A binder to this site on a nitroreductase from Bacillota had to grip a surface built mostly of loops, where flexible lysine and arginine side chains lay among asparagines, backbone groups and a few aromatic rings. Such a surface calls for both polar pairing and nonpolar packing. All structures and outcomes described here were computed, and none was measured.

Target sequence: MEFKKLAEERYSCRSFLKQKVESEKIETLLDVIHTAPSAENHQPIRVWVIKSDEKLEDIKEITKYHYNAPLTIAIGFVPGEAWIRESDQKDMGIVDASIVATSVWFEAADLGLGCVWVSSFDTEKQKECFPEMAECEMVAFMQIGYPDPNGKKAKWHYDKKERSEMFFEM

Starting minibinder, 86 residues: SPEEERERQQLRAQFQDYLARAQANLAEAQGGGFRNQSRESELAIERIQFALEDIDEATLDYLRNVLEQARAVVPDNEAFLAKANQ

Computed backbone of the complex, before any changes:
């Protein structure tokens, strides 16, 4: 698919079929993550593929926005590994994780999957349910699956500021 | 089927109940200036309204999932006000 069309068609999918995502599509998502850039190529990102029924039930413990998705790709970074901008000491780990999460979102759309980025989760419960993630600051839980045909895009998908409020030439 | 139609009617009543709760929560959040709670309520309202629009034609699996989510994100008024006032 042409990238501009893909960028326009990607949306927050909040209704999923029960159909599992096949391994070939999961591998394609991981390939895209593996090639994503990071600040100064520090590569601080860690990713968990969560697809077993048991661990997907744990997602429901950490967030009410799980949407019963059959696949979660959890994205975080290791704070000590991320590049830190010297001038203001800003840690770029959240930026790197956001690049990865957005890449996953676009690739999911290109594969005919629905996806929504969830950052509203209980961080204490997340650490309890997923001690494997202890070295990471978790940034996003990407809920992924085949879109339910009954589902509709939210009004927010179409609600955009005027271009003059956003774009400034100098 | 008769069983499916009965379930759709039960779902309609439940959706109408959660819609009223979400609308009340939105009004409280807007009156209090609670932006995050207002956005949460708006999304819940919209999803419930879509389900009600399609109640006779959408699959029961879809409708059940929308209701499950509504139960999770549309708290009763006391819980909503307690959270908003934190």

In the starting model, the binder's second helix met target Arg14, Tyr65 and the stretch from Lys152 to Trp156. The following loop reached target Asn150, and the third helix ran past target Ser15, Asp148 and the loop from Lys64 to Asn68. Each mutant was made from the best design so far.

## Mutant 1: position 53

The mutant with tyrosine in place of binder Glu53 was compared with the starting design, and its predicted binding was judged far worse. Glu53, in the second helix, had made no steady contact with the target, and the mutant could not be placed reliably. The contacts did not explain the loss.

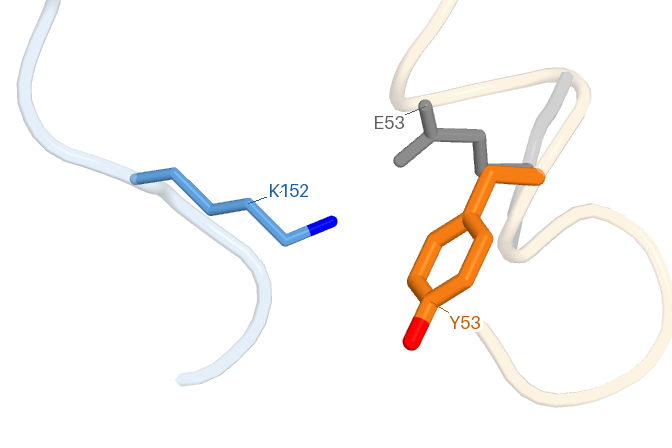
Tyrosine (orange) in place of binder Glu53 (gray), overlaid on the earlier pose near target Lys152 (blue). Throughout, dashed lines are the polar contacts of just the one model drawn; only those that persist from model to model count as bonds in the text.

## Mutant 2: positions 47 and 69

Tyrosine in place of binder Arg47, with glutamate in place of Gln69, appeared to impair predicted binding severely. Arg47, in the second helix, had lain against target Arg14 and hydrogen-bonded to its backbone, while Gln69, in the third, had rested on target Tyr67. No dependable complex emerged, and either replacement could have been responsible.

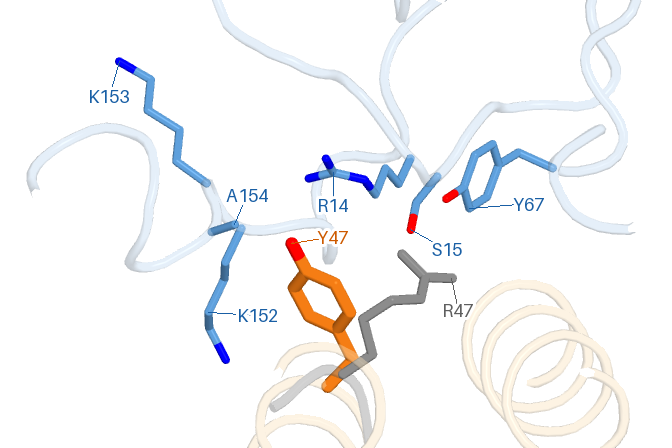
Tyrosine in place of binder Arg47, overlaid on the earlier pose near target Arg14, Ser15 and Tyr67.

## Mutant 3: position 69

With phenylalanine in place of binder Gln69, predicted binding appeared enhanced. The glutamine had met only target Tyr67, whereas the new ring lay against both Tyr65 and Tyr67. Binder Arg47 also gained contact with target Tyr67. A broad aromatic face probably suited the two tyrosines better than a flexible amide did. This mutant became the best design so far.

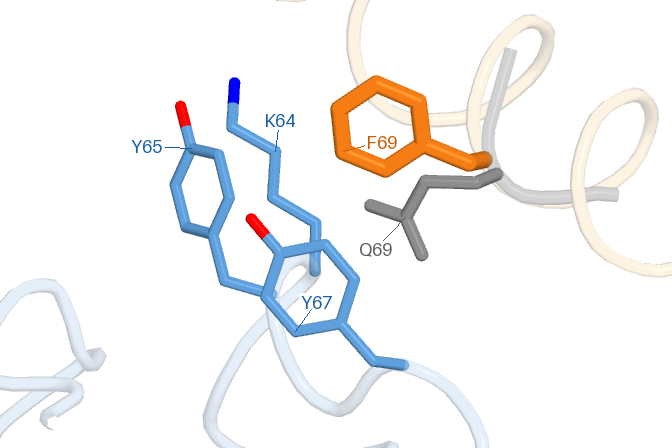
Phenylalanine in place of binder Gln69, with target Lys64, Tyr65 and Tyr67.

## Mutant 4: position 46

Against the best design so far, arginine in place of binder Glu46 was judged far worse in predicted binding. From the second helix, the glutamate had fitted against target Ala154 and Lys155 and hydrogen-bonded to the Lys155 backbone. The mutant's placement was uncertain. An arginine side chain cannot accept a hydrogen bond as a carboxylate does, and its positive charge was probably unwelcome in this lysine-rich stretch.

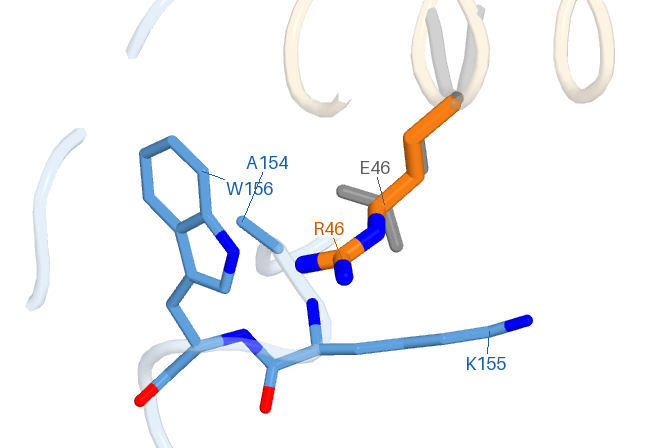
Arginine in place of binder Glu46, overlaid on the earlier pose near target Ala154, Lys155 and Trp156.

## Mutant 5: positions 46 and 69

Aspartate in place of binder Glu46, with leucine in place of Phe69, appeared to weaken modelled binding greatly. The shorter acid only grazed target Ala154 and Lys155 and lost the backbone hydrogen bond, while leucine reached target Tyr67 but not Tyr65. The binder shifted, and its Arg47 lost hydrogen bonds to target Arg14 and Ser15 as well as contact with Tyr67. Both new side chains may have lacked reach, but this mutant could not separate their effects.

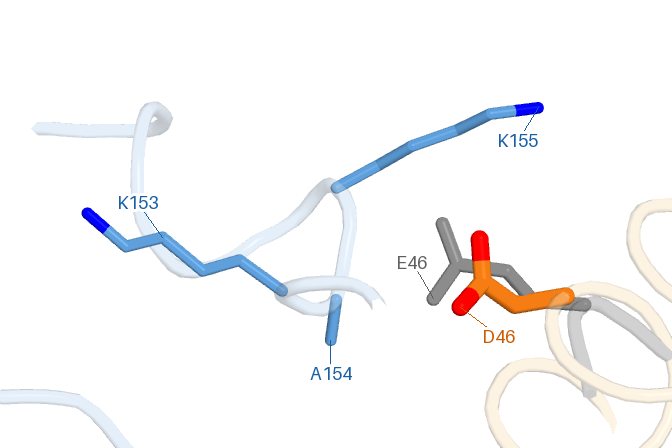
Aspartate in place of binder Glu46, with target Lys153, Ala154 and Lys155.

## Mutant 6: position 46

With histidine in place of binder Glu46, predicted binding appeared sharply diminished. No reliable arrangement replaced the one in which glutamate had engaged target Ala154 and Lys155. Together with the arginine and aspartate mutants, this suggested that the position needed both a negative charge and the length to deliver it.

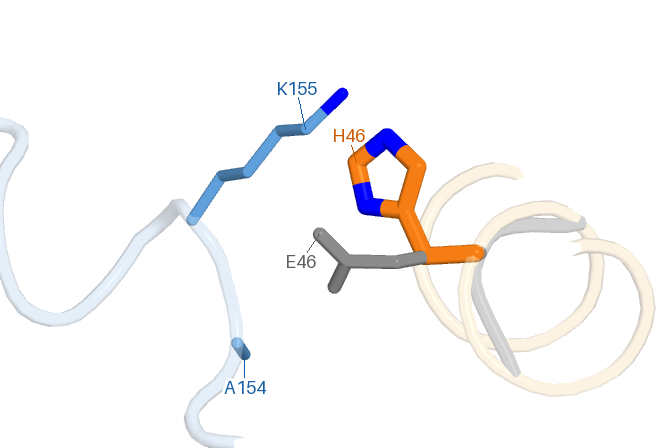
Histidine in place of binder Glu46, overlaid on the earlier pose near target Ala154 and Lys155.

## Mutant 7: positions 50 and 73

The mutant with methionine in place of binder Phe50 and tyrosine in place of Val73 was predicted to bind far worse than the best design so far. Phe50, in the second helix, had leaned on target Lys152, and Val73, in the third, on target Lys64 and Tyr65. The new complex could not be modelled with confidence. Tyrosine may have crowded the space that valine had filled, although the methionine could also have contributed.

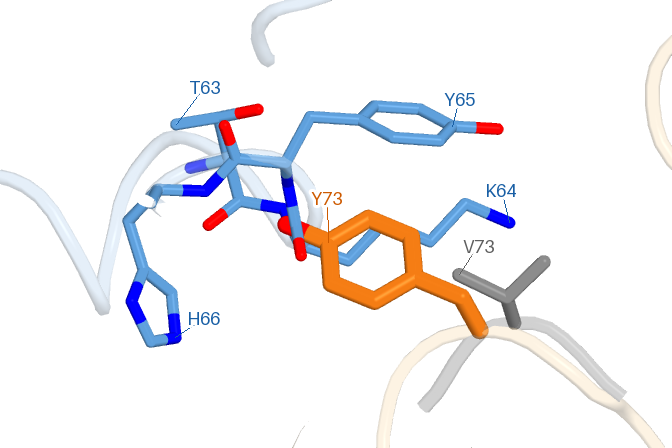
Tyrosine in place of binder Val73, overlaid on the earlier pose near target Thr63, Lys64, Tyr65 and His66.

## Mutant 8: position 47

Aspartate in place of binder Arg47 appeared to impair predicted binding. The arginine had hydrogen-bonded to target Ser15 and the Arg14 backbone, and had lain against target Arg14 and Tyr67. Aspartate exchanged all this for a salt bridge to Arg14. Binder Leu43 also lost contact with target Arg14, and binder Thr59 lost its backbone hydrogen bond to target Asn150. The new charge pair apparently did not repay the loss of the wider network.

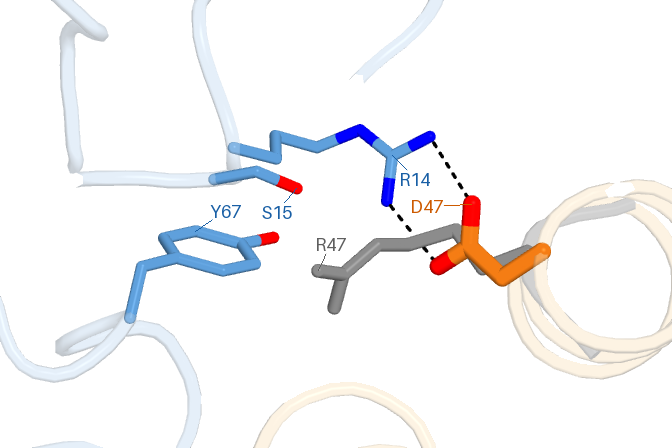
Aspartate in place of binder Arg47, with target Arg14, Ser15 and Tyr67.

## Mutant 9: position 69

With leucine in place of binder Phe69 as the only replacement, computed binding appeared greatly diminished. The ring had spanned target Tyr65 and Tyr67, and without it the binder found no convincing position. Since both glutamine and leucine fell short of phenylalanine, a large, flat ring probably mattered more than hydrophobicity alone.

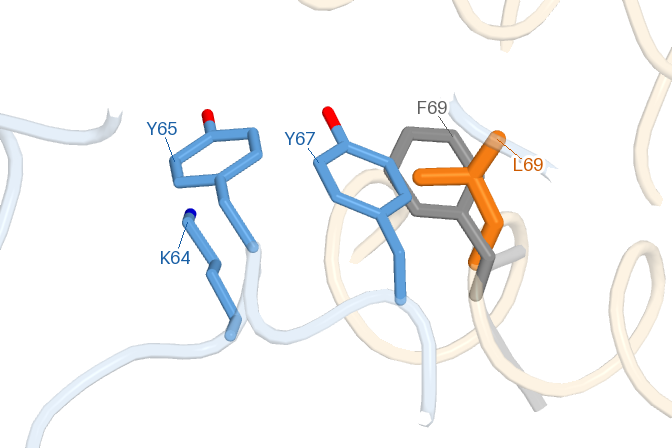
Leucine in place of binder Phe69, overlaid on the earlier pose near target Lys64, Tyr65 and Tyr67.

## Mutant 10: positions 41 and 50

The mutant with leucine in place of binder Ser41 and asparagine in place of Phe50 was compared with the best design so far, and its predicted binding was judged better. Position 41, in the second helix, had no steady target contact before or after, and Asn50 lay against target Lys152 as phenylalanine had. Binder Glu40 gained packing against target Tyr65, while binder Arg47 and Val73 lost theirs against target Arg14 and Lys64, respectively.

Leucine favors a helix more than serine does, and a polar amide may have suited the neighboring lysine, but neither replacement was tested alone. Both were carried forward with Phe69.

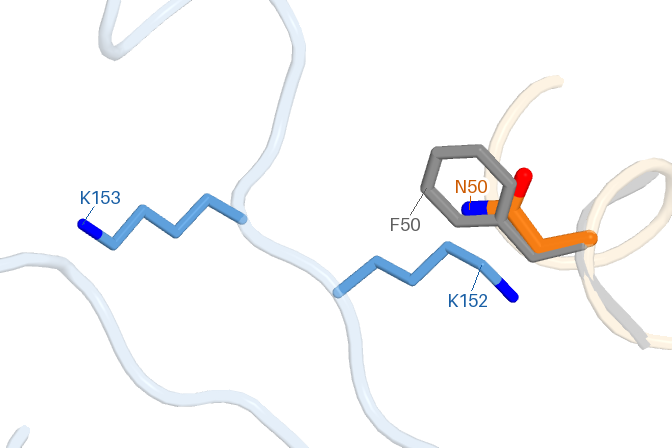
Asparagine in place of binder Phe50, with target Lys152 and Lys153.

## Mutant 11: positions 41 and 47

Threonine in place of binder Leu41, with methionine in place of Arg47, appeared to impair predicted binding severely. No trustworthy complex was obtained. Methionine cannot donate the hydrogen bonds that arginine had made to target Ser15 and the Arg14 backbone, which was a plausible cause. Threonine, branched close to the backbone, may also have weakened the helix.

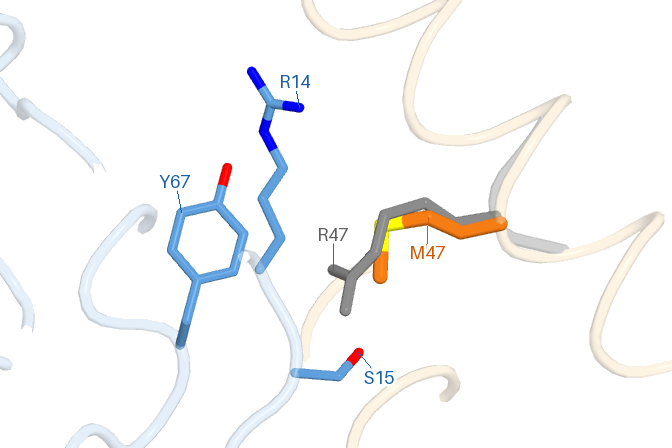
Methionine in place of binder Arg47, overlaid on the earlier pose near target Arg14, Ser15 and Tyr67.

## Mutant 12: positions 59 and 83

With serine in place of binder Thr59 and alanine in place of Lys83, modelled binding appeared diminished. Thr59, in the loop, had hydrogen-bonded to target Asn150 through both backbone and side chain, whereas serine only brushed target Asp148 and Asn150. Position 83, in the third helix, had no steady target contact in either form, and binder Val73 regained contact with target Lys64. Threonine's methyl group may have helped to shape the loop, though an effect of the alanine was not excluded.

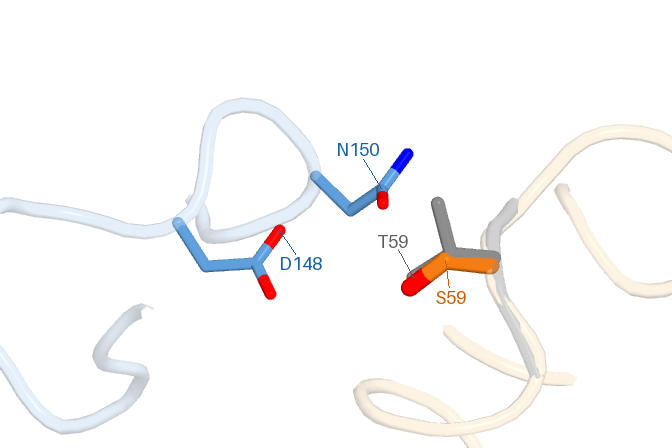
Serine in place of binder Thr59, with target Asp148 and Asn150.

## Mutant 13: position 2

Against the best design so far, tryptophan in place of binder Pro2 was judged worse in predicted binding. Neither residue, at the start of the first helix, engaged the target. Binder Thr59 lost its backbone hydrogen bond to target Asn150, but the contacts did not show how the replacement led to this.

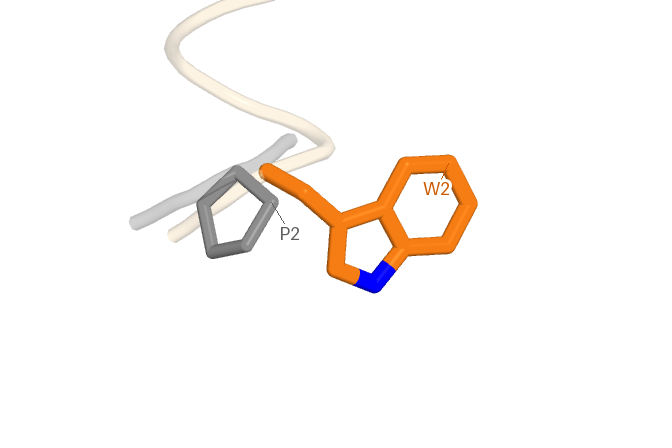
Tryptophan in place of binder Pro2, with no target residue near enough to draw.

## Mutant 14: position 27

Glutamine in place of binder Ala27 appeared to impair computed binding. This first-helix position stayed clear of the target, and the only change at the interface was that binder Arg47 again lay against target Arg14. The contacts left the decline unexplained.

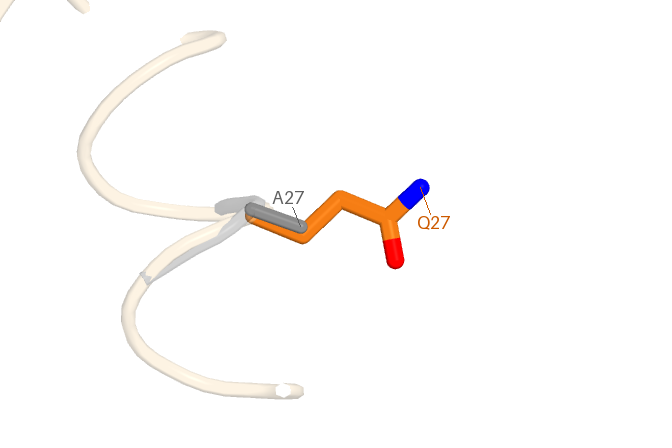
Glutamine in place of binder Ala27, with no target residue near enough to draw.

## Mutant 15: position 40

With tyrosine in place of binder Glu40, predicted binding appeared greatly diminished. This second-helix glutamate had formed a salt bridge with target Lys64, and had both hydrogen-bonded to and rested against target Tyr65. The mutant could not be positioned reliably, perhaps because a bulky, neutral ring could not reproduce the carboxylate's pairing.

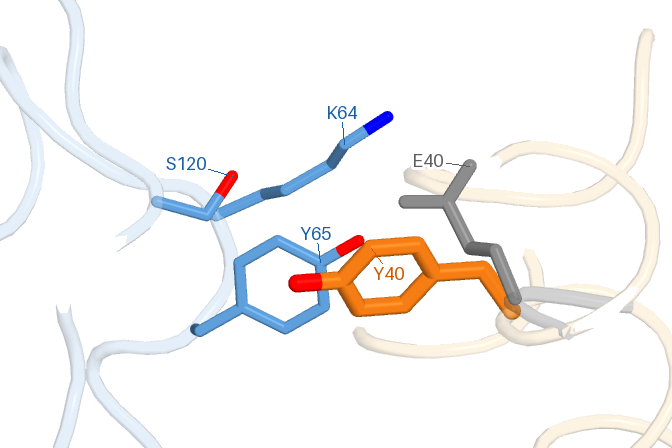
Tyrosine in place of binder Glu40, overlaid on the earlier pose near target Lys64, Tyr65 and Ser120.

## Mutant 16: position 42

The mutant with glutamine in place of binder Glu42 was judged about equivalent to the best design so far in predicted binding. Both side chains only skimmed target Trp156 from the second helix, so the charge probably mattered little there. The replacement was not carried forward.

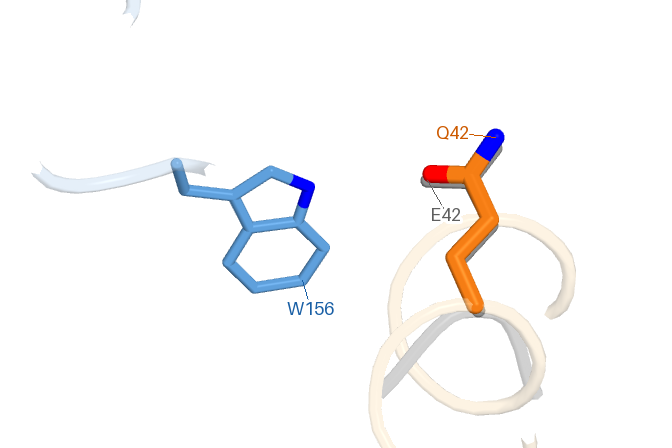
Glutamine in place of binder Glu42, with target Trp156.

## Mutant 17: position 40

Serine in place of binder Glu40 appeared to weaken predicted binding sharply. The model gave no assured placement, and serine was probably too short to engage target Lys64 and Tyr65 as glutamate had. Both a small and a large hydroxyl-bearing residue had now fared badly, suggesting a need for the carboxylate itself.

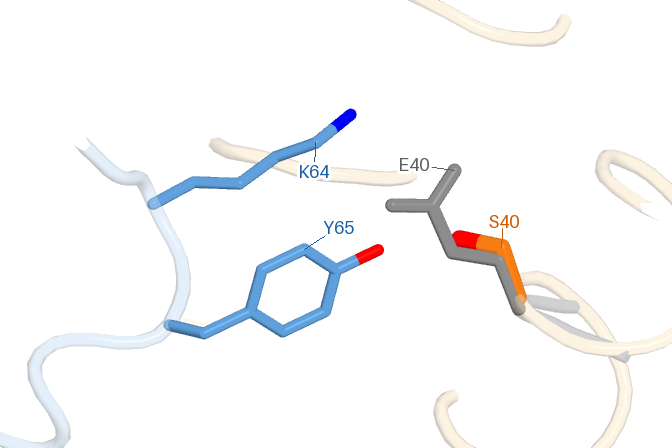
Serine in place of binder Glu40, overlaid on the earlier pose near target Lys64 and Tyr65.

## Mutant 18: positions 2 and 59

With tryptophan in place of binder Pro2 and serine in place of Thr59, modelled binding appeared diminished. Trp2 made no steady target contact, and Ser59 again gave up the hydrogen bonds to target Asn150, keeping only a glancing contact with it and Asp148. Because the tryptophan had been unfavorable alone, the loss could not be assigned to the serine.

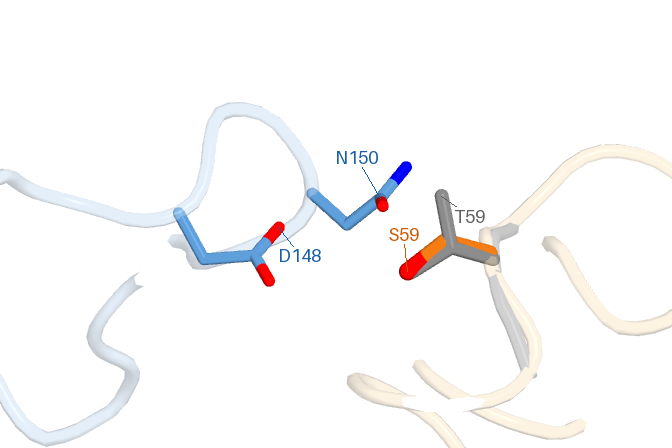
Serine in place of binder Thr59, beside target Asp148 and Asn150.

## The resulting design

The best design overall was mutant 10, with leucine in place of Ser41, asparagine in place of Phe50 and phenylalanine in place of Gln69. Its predicted binding was far better than that of the starting design, and its interface was modelled with confidence.

Final sequence: SPEEERERQQLRAQFQDYLARAQANLAEAQGGGFRNQSRELELAIERIQNALEDIDEATLDYLRNVLEFARAVVPDNEAFLAKANQ

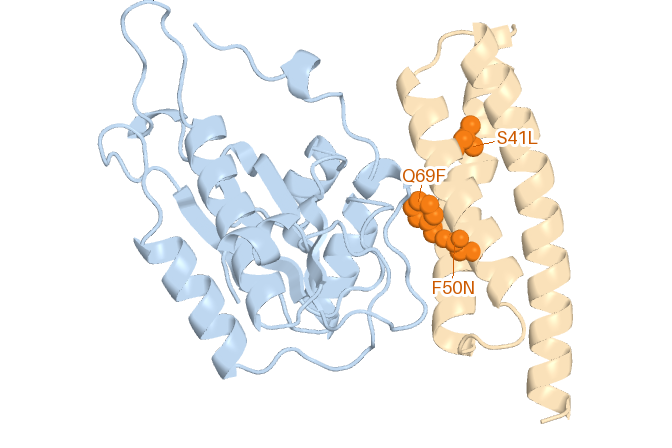
The whole final complex, with the target in pale blue, the binder in pale orange and the side chains that differ from the start as orange spheres.

## What the predictions favored

The predictions favored long, charged side chains on the binder's second helix: Glu40 for target Lys64 and Tyr65, Glu46 for the target Lys155 backbone, and Arg47 for target Ser15 and the Arg14 backbone. They also favored an aromatic ring at binder position 69, across target Tyr65 and Tyr67. Support for binder Thr59 beside target Asn150, and for binder Leu41 and Asn50, came only from paired replacements. In the final model, binder Asp54, Asp61 and Asp76 formed salt bridges with target Lys152, Lys18 and Lys64, respectively, although these acids were never varied.

The changes to avoid were removing the charge at binder positions 40 or 46, reversing it at 46 or 47, and exchanging the ring at 69 for leucine. Positions without target contacts, such as binder 2, 27 and 53, were not necessarily free to change. Despite its many basic residues, the site did not favor an acid everywhere, and appeared to prefer side chains with the reach and chemistry to meet particular lysines, backbone groups and tyrosine rings.